The surface this nanobody is meant to cover is a largely helical face of a sensory transduction regulator from Anaerotignum, bordered by strands and loops. Every structure and outcome here is computed, and none has been checked by experiment.

Target: MTIRDSFLAFADKNHLPVKEKQENGTSIFSFQISGEKGKYGAYAMCLEDERMLTFFVDCNIRVEESQRKIINTYLMELNYQLKMGTFQLDPTTGDITVRACQYIFGNEAEQKFLVERVVLLCGLIADHYCHDIIKHLPE

Starting nanobody: QVQLVESGGGLVQPGGSLRLSCAASRSLFDFLLMGWYRQAPGKERESVASHLFVADPKYADSVKGRFTISRDNAKNTVYLQMNSLKPEDTAVYYCTTSDGLGRPDSWGQGTQVTVSS

Numbering is sequential along each chain, not an antibody scheme. Substitutions are always in the binder.

## Mutant 1

Q: The starting design has no reliable pose, so its contacts are unknown. What do L32->I in CDR1 and G102->I in CDR3 do?

A: They are predicted to impair binding. The placement remains uncertain, leaving no contacts to explain why.

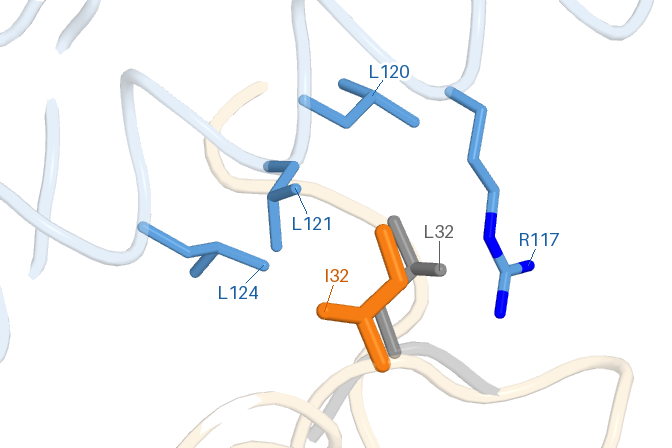
L32->I near target R117, L120, L121 and L124, with old side chains gray, new ones orange and target residues blue. Dashes in these pictures mark polar contacts in a single prediction; only those that persist from model to model count as bonds in the text.

## Mutant 2

Q: How does the same start fare with F53->Q and K58->A in CDR2, plus G102->S?

A: It underperforms in silico. Again no dependable pose emerges to suggest a cause.

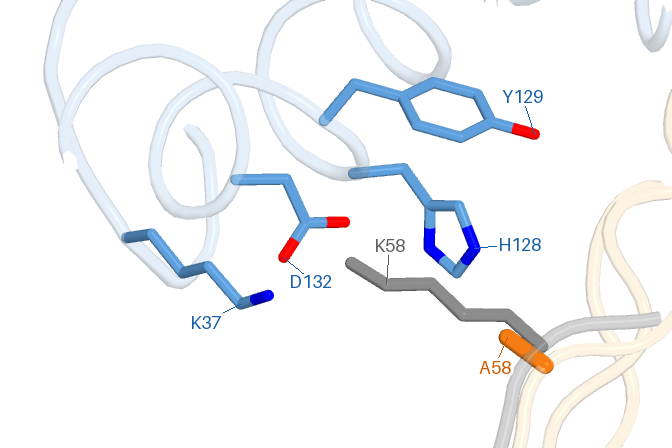
K58->A near target K37, H128, Y129 and D132.

## Mutant 3

Q: What happens when the start takes F29->D in CDR1 and G102->N?

A: A much stronger binder is expected, and it becomes the best design so far. A pose now emerges: D29 grazes target R117, while N102 rests on target I33 and hydrogen-bonds to the backbone of Q32 and S34. The amide may anchor CDR3, though either substitution could be responsible.

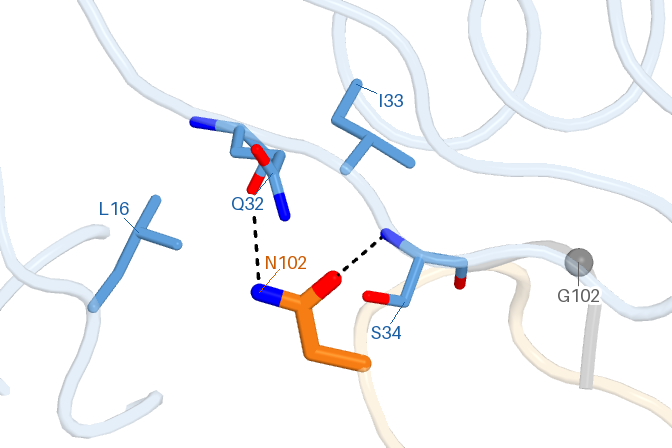
G102->N near target L16, Q32, I33 and S34, with the old binder overlaid on the new pose.

## Mutant 4

Q: Binder L32 lies against target R117, L120, L121 and L124. V54, in CDR2, touches target M84, L121 and I125 and makes a backbone hydrogen bond with K83. What follows from L32->F and V54->I?

A: The pair is predicted to impair binding severely, and the pose becomes unreliable. Both side chains grow, so crowding is plausible at either site.

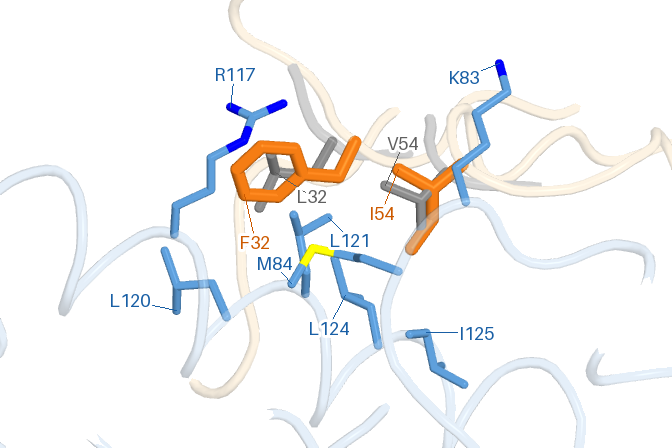
V54->I and L32->F near target K83, M84, R117, L120, L121, L124 and I125.

## Mutant 5

Q: What about V54->E alone, at that contact with target M84, L121 and I125?

A: This mutant falls far behind in silico and has no settled pose. Burying a carboxylate among hydrophobic side chains is probably costly.

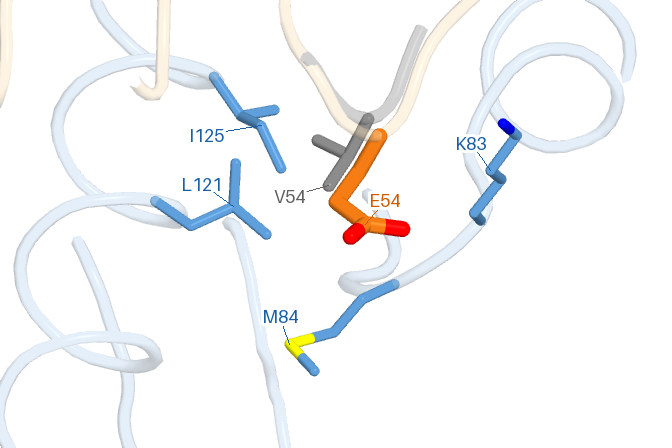
V54->E near target K83, M84, L121 and I125.

## Mutant 6

Q: Binder D99, in CDR3, brushes target L120 and L124, which L32 also contacts. How does D99->W fare with L32->F?

A: Expect a much weaker binder. F32 keeps the leucine's partners, W99 only skims L120, and binder R103 loses its hydrogen bond to target N14. The added bulk may displace CDR3.

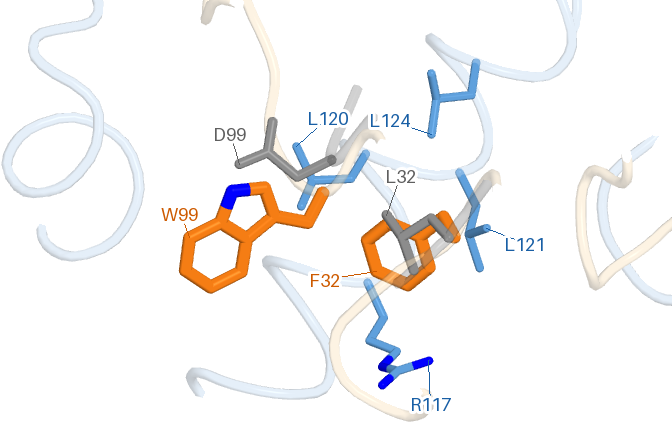
L32->F and D99->W near target R117, L120, L121 and L124.

## Mutant 7

Q: Binder S98, in CDR3, only grazes target L124. What is the effect of S98->A?

A: It is predicted to impair binding. A98 makes no lasting target contact, so even this light touch may count, or the serine may help shape the loop.

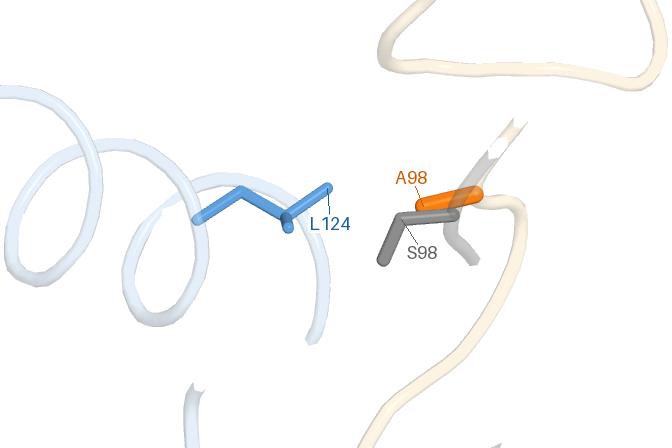
S98->A near target L124.

## Mutant 8

Q: Binder K58 rests on target H128, hydrogen-bonds to its backbone and forms a salt bridge with D132, although the like-charged K37 is close. What does K58->R do alongside V54->T, beside target M84, L121 and I125?

A: The mutant underperforms badly in silico, losing its defined pose. Threonine brings a hydroxyl to a greasy site and arginine changes the charged tip's geometry; either might be responsible.

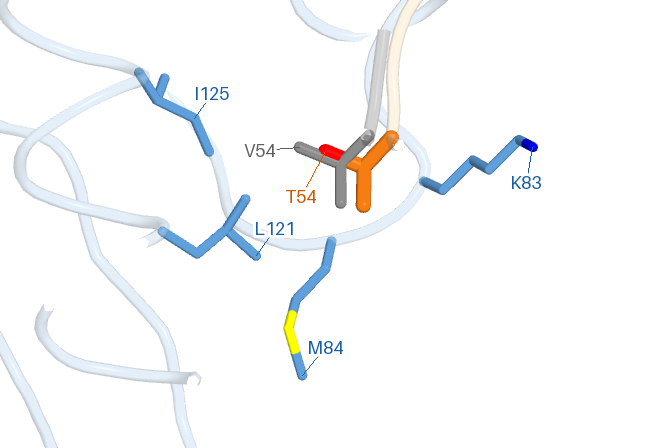
V54->T near target K83, M84, L121 and I125.

## Mutant 9

Q: Binder L32 and S98 both reach target L124. What comes of L32->F with S98->G?

A: A far weaker binder is expected. F32 retains target R117, L120 and L124 but misses L121, and G98 has no stable contact. Every mutant containing F32 has fared poorly, suggesting an awkward fit, though it never appears alone.

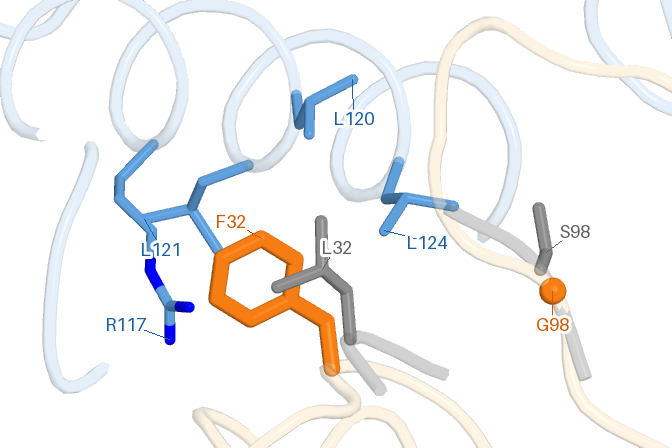
L32->F and S98->G near target R117, L120, L121 and L124.

## Mutant 10

Q: Binder L52, in CDR2, sits against target L124, I125 and H128, while G100, in CDR3, skims target I33, L120 and L124. How do L52->K and G100->D fare?

A: They are predicted to impair binding sharply, and no reliable pose remains. Both place charge against mostly nonpolar surface, a likely penalty.

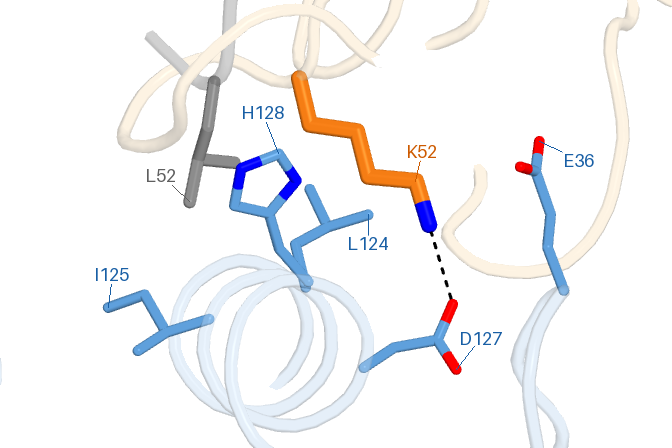
L52->K near target E36, L124, I125, D127 and H128.

## Mutant 11

Q: Binder L32 covers target R117 and nearby leucines, F53's backbone hydrogen-bonds to target K83, and D105 in CDR3 lies near the like-charged target E36. What do L32->D, F53->P and D105->H do?

A: Together they underperform in silico. D32 forms a salt bridge with R117 and still touches L121 and L124, but leaves L120. P53 keeps the backbone bond, and H105 rests on E36. Binder S50 gains a hydrogen bond to target H128, while R103 loses its bond to target N14. The polar gains perhaps fail to repay the lost hydrophobic packing.

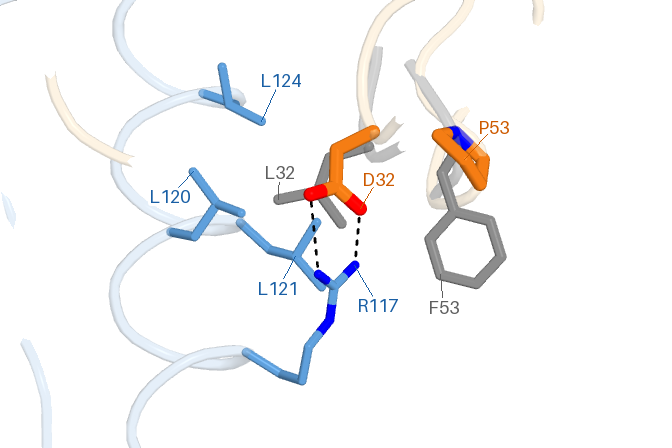
L32->D and F53->P, with target R117, L120, L121 and L124.

## Mutant 12

Q: In CDR3, L101 contacts target F10, N14, I33 and L120, and N102 bonds to the backbone of target Q32 and S34. What results from L101->I and N102->Q?

A: A weaker binder is predicted. I101 keeps only L120, and Q102 merely brushes target L16, Q32, I33 and S34, without the hydrogen bonds. Shape and reach seem to matter even when the chemistry is conserved.

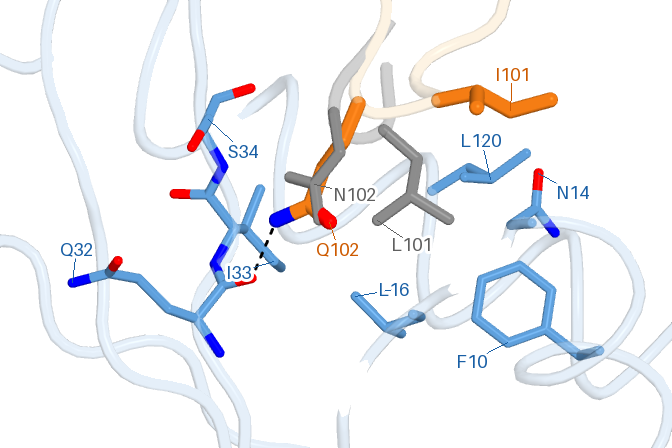
L101->I and N102->Q near target F10, N14, L16, Q32, I33, S34 and L120.

## Mutant 13

Q: Binder K58 engages target H128 and D132. What does K58->H do on its own?

A: It is predicted to impair binding greatly, leaving the pose uncertain. Shorter and mostly neutral, histidine probably cannot reproduce lysine's salt bridge and hydrogen bond.

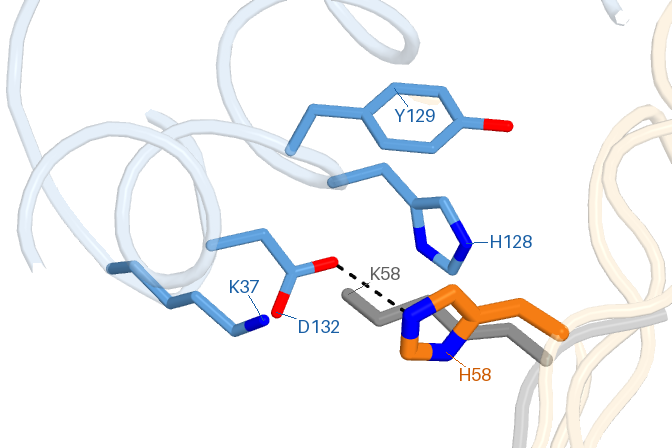
K58->H near target K37, H128, Y129 and D132.

## Mutant 14

Q: Binder F53 meets the target through a backbone hydrogen bond to K83. What about F53->V?

A: It outperforms in silico and becomes the best design so far. V53 keeps that bond, while binder N102 and R103 lose hydrogen bonds to target Q32 and N14, respectively. The contacts do not explain the gain.

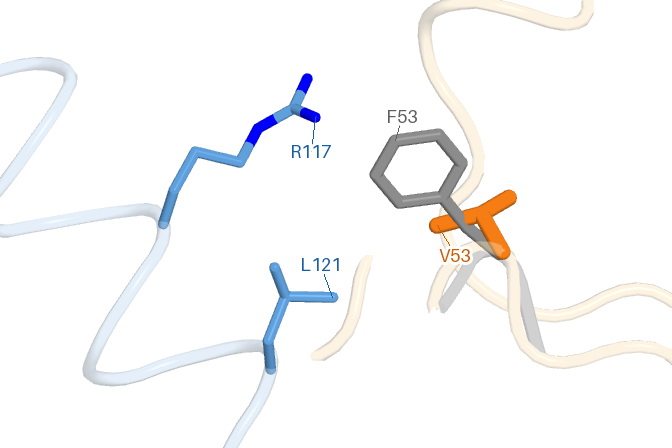
F53->V near target R117 and L121.

## Mutant 15

Q: Binder L32 lies on target R117, L120, L121 and L124, G100 grazes L120 and L124, and P104 in CDR3 has no regular contact. How do L32->I, G100->Q and P104->L fare?

A: The result is expected to be a much weaker binder, with no trustworthy pose. As with G100->D, a side chain at 100 may not fit, but the other substitutions could contribute.

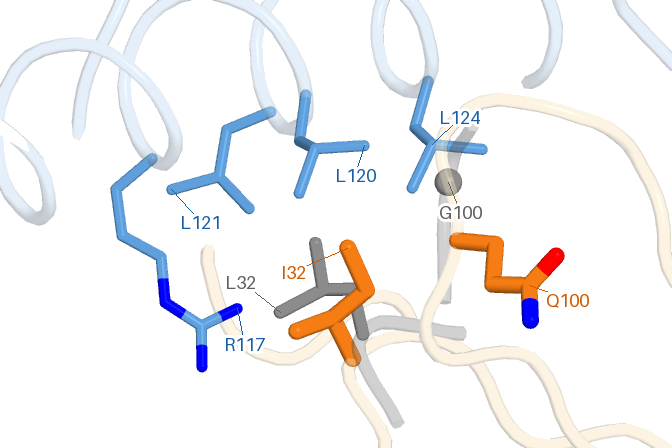
L32->I and G100->Q near target R117, L120, L121 and L124.

## Mutant 16

Q: Binder M34, in CDR1, makes no consistent contact, S98 grazes target L124, and L101 touches target F10, N14 and L120. What do M34->V, S98->K and L101->W do?

A: They are predicted to improve binding, and all are kept. W101 nestles among target F10, L16, F31, I33, L120, G123 and L124, hydrogen-bonding to the backbone of V119 and L120. K98 packs against L124, while V34 stays off the interface. Binder N102 trades its bond to target S34 for one to N14. The indole plausibly fills a hydrophobic pocket, though no substitution is tested separately.

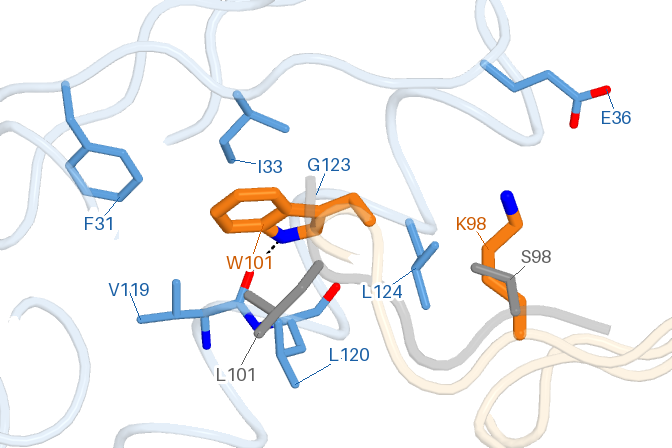
L101->W and S98->K near target F31, I33, E36, V119, L120, G123 and L124.

## What the target wants

Mutant 16 is the best overall, with a confident pose and far better predicted binding than the start. It carries F29->D, M34->V, F53->V, S98->K, L101->W and G102->N.

Final nanobody: QVQLVESGGGLVQPGGSLRLSCAASRSLDDFLLVGWYRQAPGKERESVASHLVVADPKYADSVKGRFTISRDNAKNTVYLQMNSLKPEDTAVYYCTTKDGWNRPDSWGQGTQVTVSS

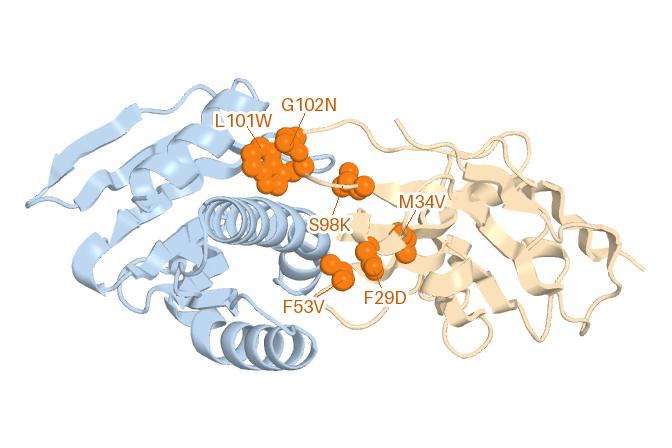
The final complex, with the target pale blue, the binder pale orange and changed side chains as orange spheres.

The predictions favor hydrophobic cover for the target's L120, L121, L124 and I125: leucine at binder positions 32 and 52, valine at 54, and a side chain at 98 long enough to reach L124. They also favor tryptophan at 101, beside target F10, F31 and I33.

Around this core, the preferred polar residues are binder K58, for target H128 and D132, and N102, for target N14. The backbones of binder D29, V54 and D56 add hydrogen bonds to target R117, K83 and Q81, respectively.

The clearest things to avoid, from single substitutions, are glutamate at 54, histidine at 58 and alanine at 98. Combined substitutions also argue against charge at 52, phenylalanine at 32 and replacing G100.